The target is the hydrogenase maturation factor HypA from an Acidobacteriota bacterium.

Target sequence: MEPWIQEFKLHELSIVSSVLDQLDELKKQHEGAVFSKVGLRVGELAGVDVDCLRFGFEAVVKDTHWERLALEIEQVPRRQRCPACSEEFRAENWATTCPKCGETETVVVAGQELEIAYVEVEE

Starting minibinder sequence: QDYAEIGREYAPDAERIIIRYEYGPPPIVIIYAVKKDGRMIRLLMYEFDAEEDRWIPYPLDEEVPANQ

Modelled complex:
Amino acid sequence: MEPWIQEFKLHELSIVSSVLDQLDELKKQHEGAVFSKVGLRVGELAGVDVDCLRFGFEAVVKDTHWERLALEIEQVPRRQRCPACSEEFRAENWATTCPKCGETETVVVAGQELEIAYVEVEE
Amino acid sequence: QDYAEIGREYAPDAERIIIRYEYGPPPIVIIYAVKKDGRMIRLLMYEFDAEEDRWIPYPLDEEVPANQ
């Protein structure tokens, strides 16, 4: 078995487990309610394969009390900002240079997200 | 705040009430009614005002567009 493949699968499964642990904690605030949807925000730079994440989620929730829980994933593109001219742009490859002014030292402002954005609860 | 009870008061004919908790700054709560015919109505939104340390209600009463 190749170690990198096993680590990759464990990474996405760890994220699913963490999401469900967070929902278990939220459930204490909403006794009797049924969680119907969870929305995740996943950045391009988060190191997460969204297809693997969705597959792992479906496998983990099957035949559990989470089975009716739907997963929605918002993928957030990598974005940079130029500190010199305030231009915000998508960084599509190795190029982090400001397309407007040529500044080479730009900062990441989006694309590192890995978080629960929202939950929906049915009464 | 019992958002489910608020939703039932706003839409007593609703088959189900759905409450969406959004965690960004600012935190937002949206109350939806699902009608018996399947229509989904966005009844109202609460937005947290950190300066006044309270939730501000915004009545919406808007039908949510179908996914198709």

All structures and binding outcomes here are computed predictions, and none has been measured.

The first candidate carries Glu22Ser, in the binder's first strand, where the glutamate rests against target Tyr118. Predicted affinity is essentially unchanged, and the starting design remains the incumbent. Serine only grazes target Ala117 and Tyr118, while binder Arg20 now lies near the like-charged target Lys37. The glutamate's contact appears dispensable.

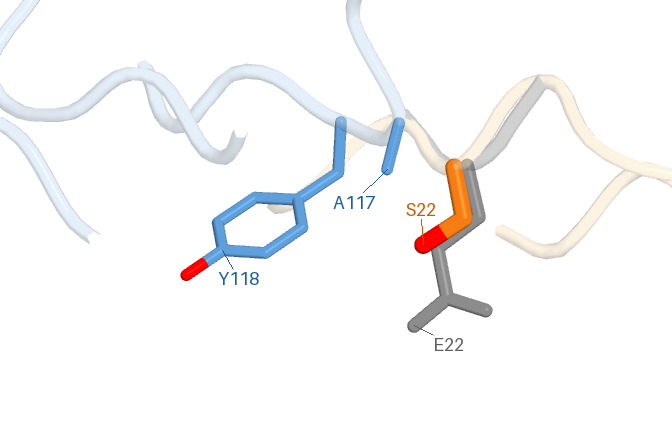
Glu22Ser beside target Ala117 and Tyr118, with the old side chain gray, the new one orange and target residues blue. Here and below, any dashes link polar atoms that lie close in one sampled model; the text goes by what most predictions agree on, which may be fewer bonds.

Ile17Ala+Ile19Phe+Tyr21Leu+Glu22Asp alters much of the same strand. Binder residues 17, 19 and 21 make backbone hydrogen bonds to target Glu123, Val121 and Val119, respectively, pairing the chains as in a β-sheet. Tyr21 also contacts both valines and hydrogen-bonds to target His30, while Glu22 meets target Tyr118. The predicted loss is large. No reliable complex emerges, so no contact can be singled out as the cause.

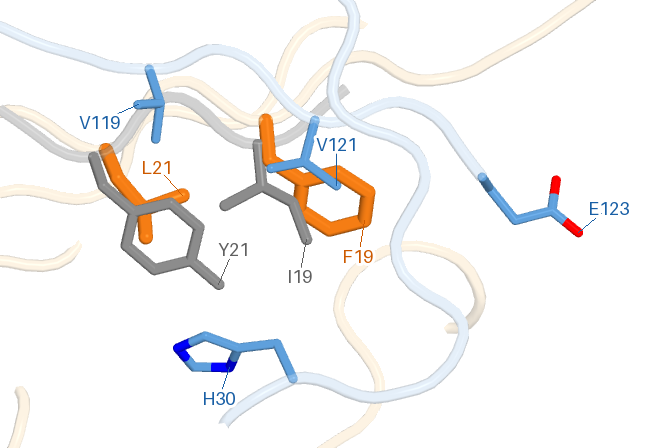
Tyr21Leu and Ile19Phe with target His30, Val119, Val121 and Glu123.

Ile19Thr alone changes a residue that holds target Val121 through its backbone. This candidate is a better predicted binder and becomes the incumbent. The backbone bond persists, binder Tyr21 gains a hydrogen bond to target Glu123, and binder Ile17 loses its backbone bond to that residue. Threonine keeps the β-branching that suits strands, and its smaller, more polar side chain may let the target's terminus settle differently.

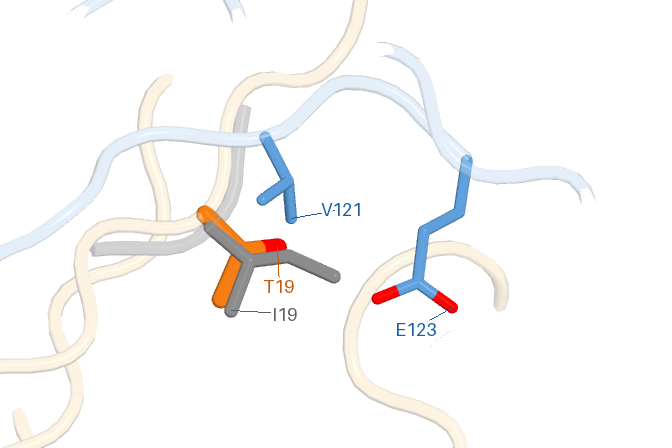
Ile19Thr with target Val121 and Glu123.

Ile18Val+Thr19Ile+Tyr21Ile+Tyr23Phe restores isoleucine opposite target Val121, shortens Ile18, which lies against target Glu120 and Glu122, and replaces both interface tyrosines. Tyr21 reaches target His30, Val119, Val121 and Glu123. Tyr23, in the following loop, contacts target Leu26, Ile116, Tyr118 and Val119, and bonds to the backbone of target Ala117. Predicted affinity is lower. Ile21 retains only Val119, Val18 loses Glu122, and Phe23 loses Leu26. New bonds from binder Arg8 and Ile17 to Glu123 apparently fail to offset the thinner packing.

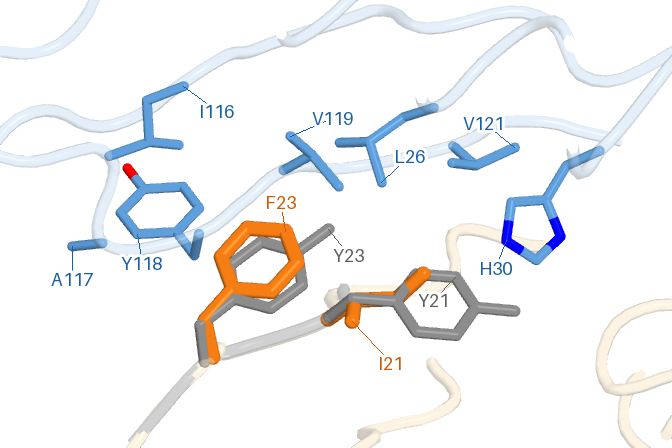
Tyr23Phe and Tyr21Ile with target Leu26, His30, Ile116 to Val119, and Val121.

In Arg16Glu+Ile17Met+Ile18Met+Glu22Gln, the outgoing arginine forms a salt bridge with target Glu122. Ile17 brushes target Val121 and Glu122, Ile18 meets target Glu120 and Glu122, and Glu22 meets target Tyr118. The candidate is much less likely to bind, by the model. Both methionines and the glutamine find contacts, but Glu16 places a negative charge near Glu122, and binder Tyr21 loses its bond to target Glu123. Repulsion is a plausible contributor, though it is not isolated.

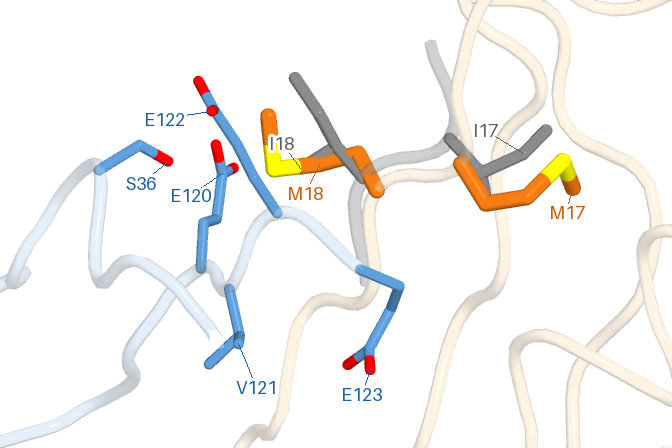
Ile18Met and Ile17Met with target Ser36 and Glu120 to Glu123.

Glu22Ser returns, now alongside Thr19, again replacing the side chain that leans on target Tyr118. Predicted affinity stays about level, and the incumbent stands. Serine again makes only glancing contact with target Ala117 and Tyr118, suggesting that this position needs little bulk in either background.

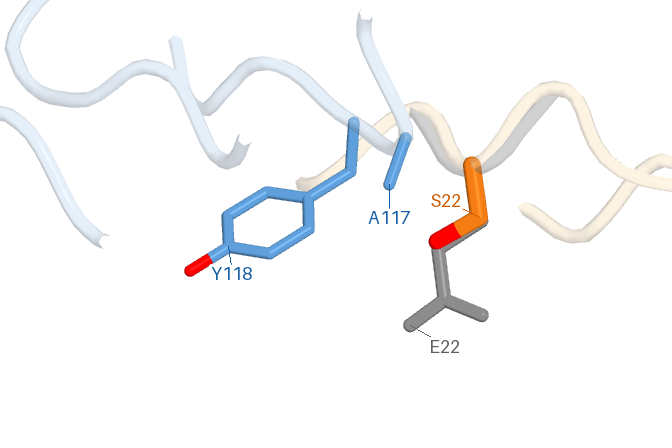
Glu22Ser with target Ala117 and Tyr118.

Arg16Lys+Arg20Ile+Glu22Lys+Tyr23Trp replaces the arginines that form salt bridges with target Glu122 and Glu120, respectively. It also changes Glu22, beside target Tyr118, and enlarges the ring near target Leu26 and Ile116. The result is a far poorer predicted binder, without a dependable binding geometry. Isoleucine cannot form a salt bridge and tryptophan may fit badly, but these remain conjectures.

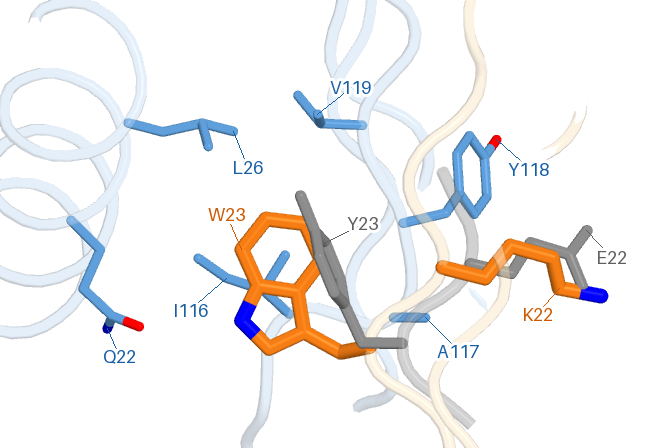
Tyr23Trp and Glu22Lys with target Gln22, Leu26 and Ile116 to Val119.

Arg8Tyr+Thr19Gln+Glu22Leu+Tyr23Val combines a swap in the binder's first helix, where Arg8 skims target Glu123, with swaps at residues touching target Val121, Tyr118 and the hydrophobic patch around Leu26. Predicted affinity is much lower. Tyr8 finds no lasting partner, while Gln19 and Leu22 keep their predecessors' contacts. Val23 reaches only target Ile116 and Ala117, and binder Tyr21 loses its packing on target Val119 and its bond to Glu123. Valine is probably too short to cover the patch.

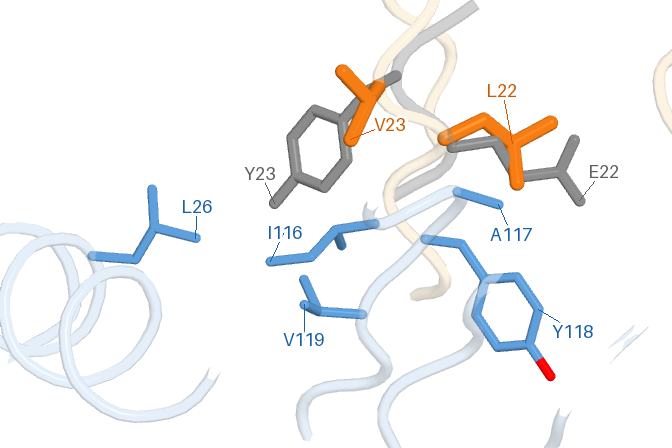
Tyr23Val and Glu22Leu with target Leu26 and Ile116 to Val119.

Ile18Ala+Arg20Leu+Glu22Arg+Tyr32Met changes a row of side chains along target Tyr118, Glu120 and Glu122, together with second-strand Tyr32, which only brushes Glu120. A large predicted loss follows, and the binder cannot be placed with confidence. Removing both the bulk of Ile18 and the charge of Arg20 may leave this face of the strand poorly matched to the target.

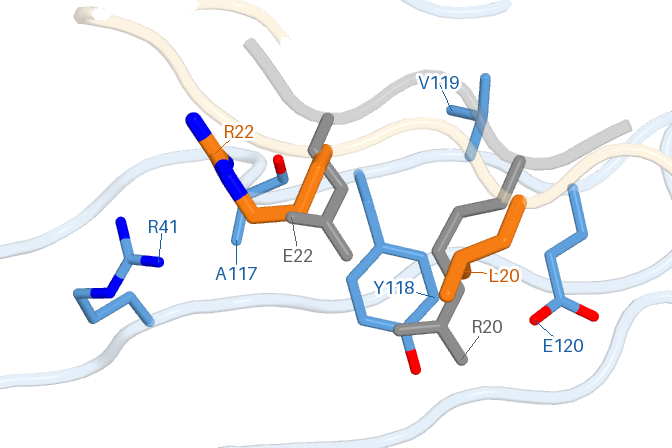
Arg20Leu and Glu22Arg, overlaid on the earlier design's pose, with target Arg41 and Ala117 to Glu120.

Tyr21Val replaces only the ring that lies against target His30, Val119 and Val121 and hydrogen-bonds to target Glu123. The candidate is less likely to bind, by the model. Valine preserves the backbone bond and packing with Val119 but reaches none of the other partners. Because valine favors strands, the likely deficit is the tyrosine's reach and hydroxyl.

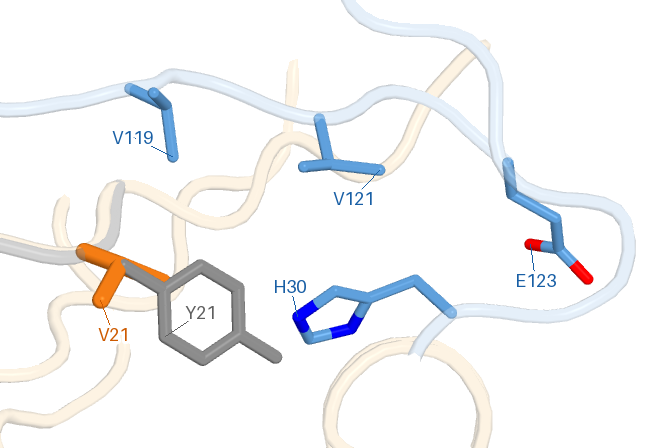
Tyr21Val with target His30, Val119, Val121 and Glu123.

Tyr23Phe removes the hydroxyl from the loop residue touching target Leu26, Ile116, Tyr118 and Val119. There is no clear predicted gain or loss, so the incumbent is retained. Phenylalanine gives up Leu26, keeps the others, and packs against target Ala117 while preserving the backbone bond to it. The ring thus seems to do most of the work, and this swap alone is unlikely to explain the earlier loss in combination with Tyr21Ile.

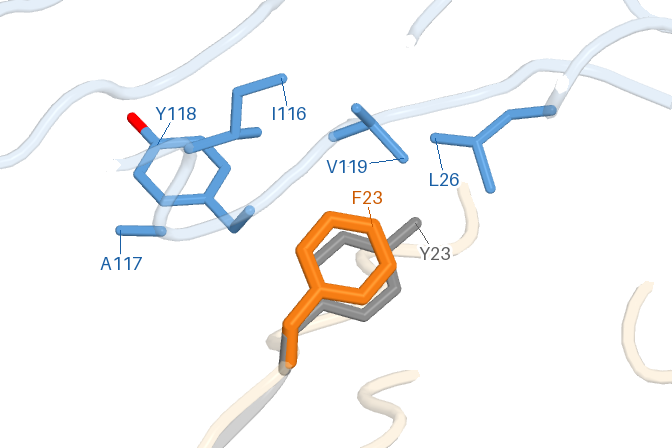
Tyr23Phe with target Leu26 and Ile116 to Val119.

Ile17Tyr+Tyr21Met+Glu22Asp+Tyr23His replaces both tyrosines flanking target Val119, along with Ile17, loosely beside target Val121 and Glu122, and Glu22, against target Tyr118. This is a much poorer predicted binder. Met21 keeps the tyrosine's packing but not its bond to target Glu123, to which Tyr17 now makes a backbone bond. Asp22 still meets Tyr118, whereas His23 retains only the backbone bond to target Ala117. Its smaller, more polar ring may suit the hydrophobic patch poorly.

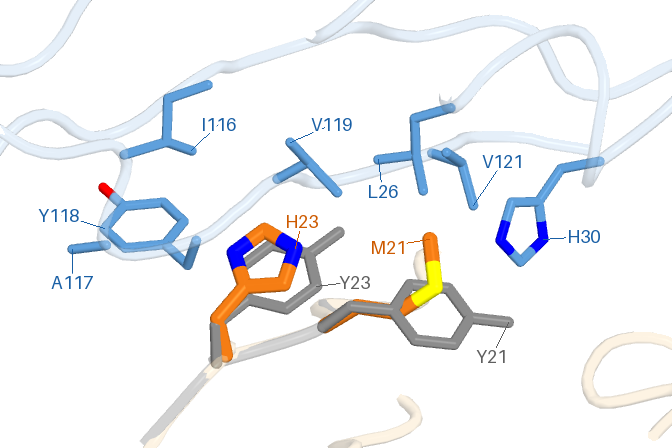
Tyr21Met and Tyr23His with target Leu26, His30, Ile116 to Val119, and Val121.

Ala4Val+Ile18Ala+Arg20Lys+Tyr23Gln enlarges a helix residue touching target Glu123 and changes the side chains against target Glu120, Glu122 and the Leu26 patch. Predicted affinity is far lower, and no trustworthy complex is obtained. Lysine conserves the charge at position 20, but the accompanying loss of hydrophobic surface at 18 and 23 prevents any judgment of whether it can stand in for arginine.

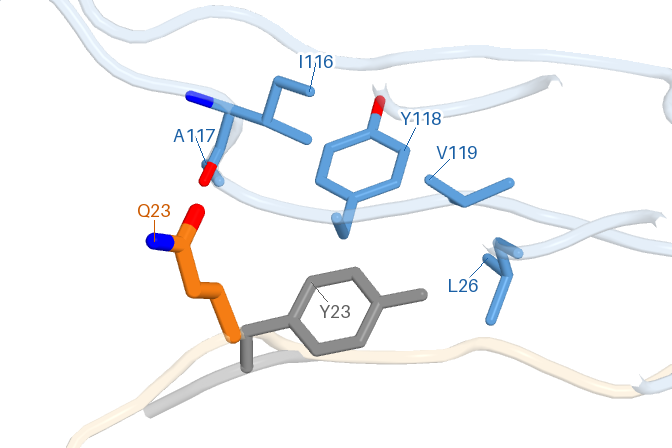
Tyr23Gln with target Leu26 and Ile116 to Val119.

Tyr21Thr puts a small polar residue where the ring spans target His30, Val119, Val121 and Glu123. The outcome is a predicted loss. Only the backbone bond to Val119 survives at this position, and binder Tyr23 loses target Leu26, although binder Ile17 regains its backbone bond to Glu123. As with valine, a short side chain seems unable to fill the site, even with a hydroxyl.

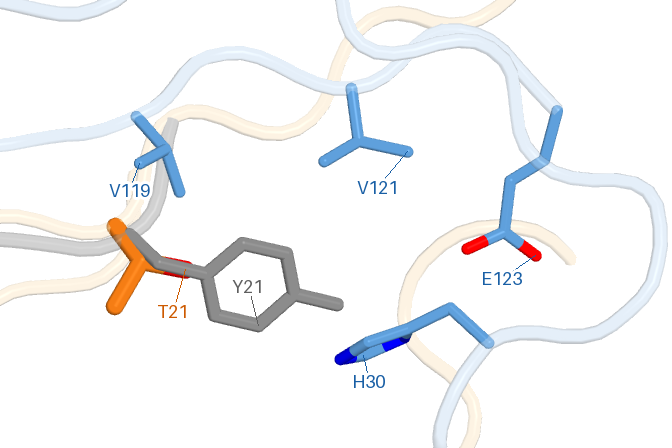
Tyr21Thr with target His30, Val119, Val121 and Glu123.

Arg16Tyr changes the residue that both packs against target Glu122 and pairs with its charge. Predicted affinity is lower. Tyrosine keeps the packing but cannot form the salt bridge. Binder Ile18 also loses Glu122, and the bond to target Glu123 shifts from binder Tyr21 to the Ile17 backbone. Bulk alone appears not to replace the positive charge.

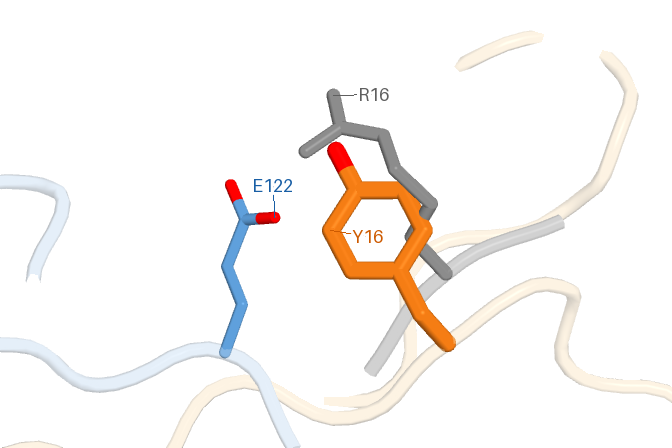
Arg16Tyr with target Glu122.

Arg16Asn+Thr19His+Tyr21Phe+Tyr23Met replaces the partners of target Glu122 and Val121, together with both tyrosines around target Val119. By the model, the candidate is far less likely to bind. His19 adds packing on Val121 and a hydrogen bond to target Glu123, but Asn16 makes no stable contact, Phe21 keeps only its backbone bond, and Met23 packs only against target Ile116. Losses along the strand probably outweigh the local additions.

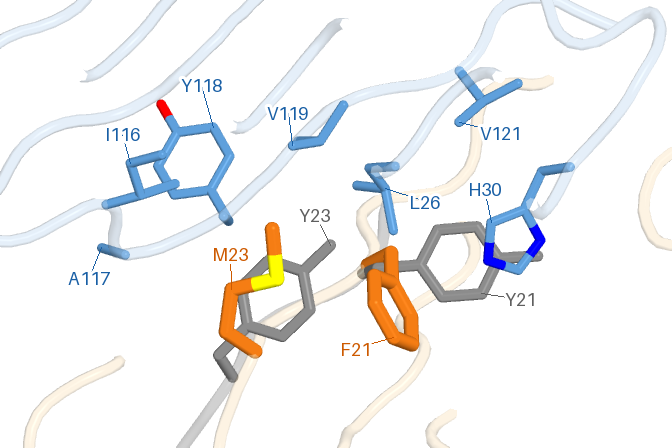
Tyr21Phe and Tyr23Met with target Leu26, His30, Ile116 to Val119, and Val121.

Arg16Asp+Ile17Met+Arg20Asp+Tyr23Trp reverses the charges facing target Glu122 and Glu120, and also changes the lightly engaged Ile17 and the ring beside target Leu26. The predicted loss is large, with no credible docked arrangement. Aspartates opposite glutamates should repel, although the other swaps may contribute.

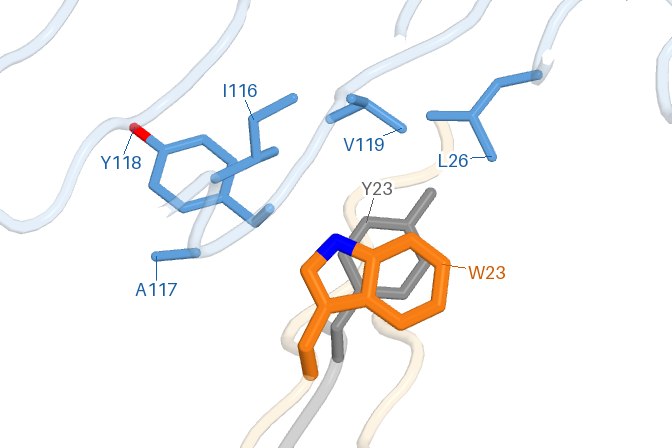
Tyr23Trp, overlaid on the earlier design's pose, with target Leu26 and Ile116 to Val119.

Ile6Val+Glu22Ser+Pro59Glu+Ala66Leu changes the binder's first helix, first strand, fourth strand and a loop near its end. Of the outgoing residues, only Glu22 steadily touches the target, at Tyr118. The candidate is more likely to bind, by the model, and becomes the incumbent. Ser22 again grazes target Ala117 and Tyr118, and the other new residues make no lasting target contact, so the contacts do not explain the gain. Since Glu22Ser alone was neutral, an effect on the binder's own fold is possible, but no single swap can be credited.

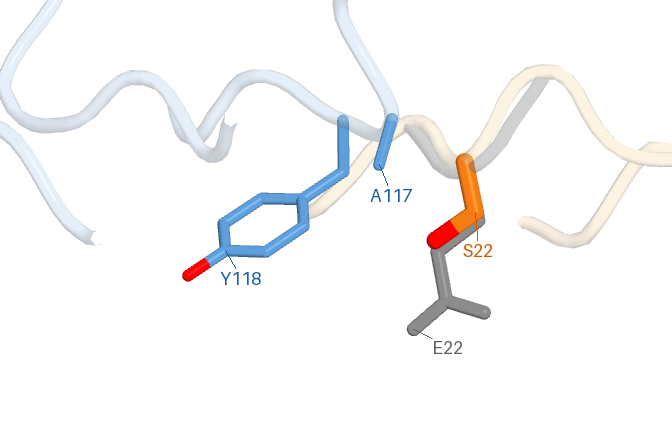
Glu22Ser with target Ala117 and Tyr118.

Arg16Pro replaces the salt-bridge partner of target Glu122 in this new incumbent. Predicted affinity is much lower, and no reliable complex forms. Proline removes the charge, as tyrosine did, but also lacks a backbone NH and restricts the chain's geometry. Distortion of the strand may explain the larger loss.

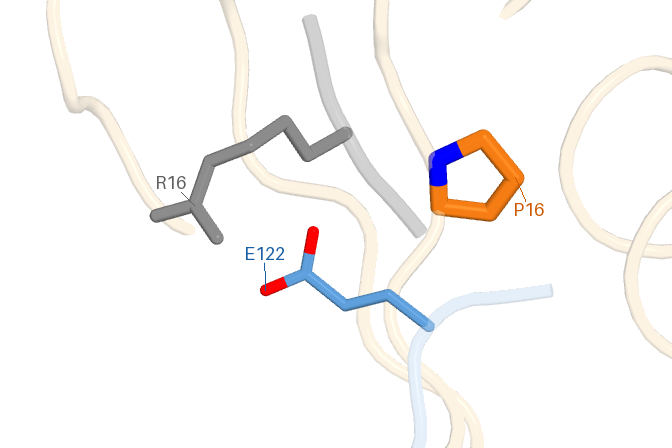
Arg16Pro, overlaid on the earlier design's pose, with target Glu122.

The best design overall carries Ile6Val+Ile19Thr+Glu22Ser+Pro59Glu+Ala66Leu. It is a better predicted binder than the start, with a confidently modelled interface.

Final sequence: QDYAEVGREYAPDAERIITRYSYGPPPIVIIYAVKKDGRMIRLLMYEFDAEEDRWIPYELDEEVPLNQ

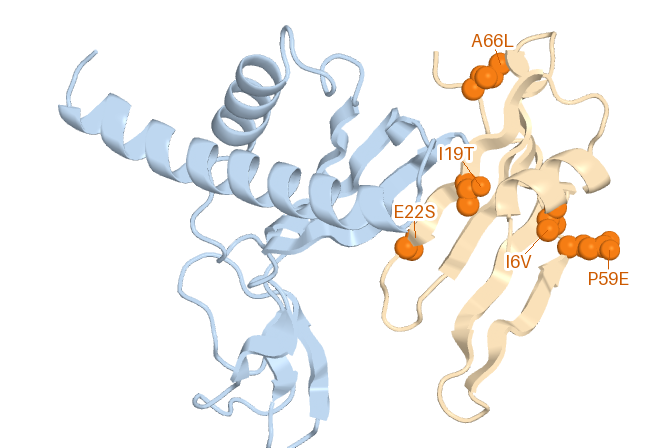
The final complex, with the target pale blue, the binder pale orange and side chains that differ from the start as orange spheres.

The predictions favor a binder that pairs with the target's terminal strand, through backbone bonds from binder positions 19, 21 and 23 to target Val121, Val119 and Ala117. Tyrosine is favored at 21, where it reaches target His30 and Glu123, and tyrosine or phenylalanine at 23, over the patch around target Ile116. Threonine is preferred to isoleucine at 19, while 22 tolerates serine. Arginine at 16 complements target Glu122. Arg20, paired with target Glu120, and the packing residues Ile18 and Ala4 are reasonable to keep, though none was changed alone. The predictions argue against short side chains at 21 and against tyrosine or proline at 16. Less directly, they disfavor small or polar replacements for the ring at 23 and acidic residues opposite the target's glutamates.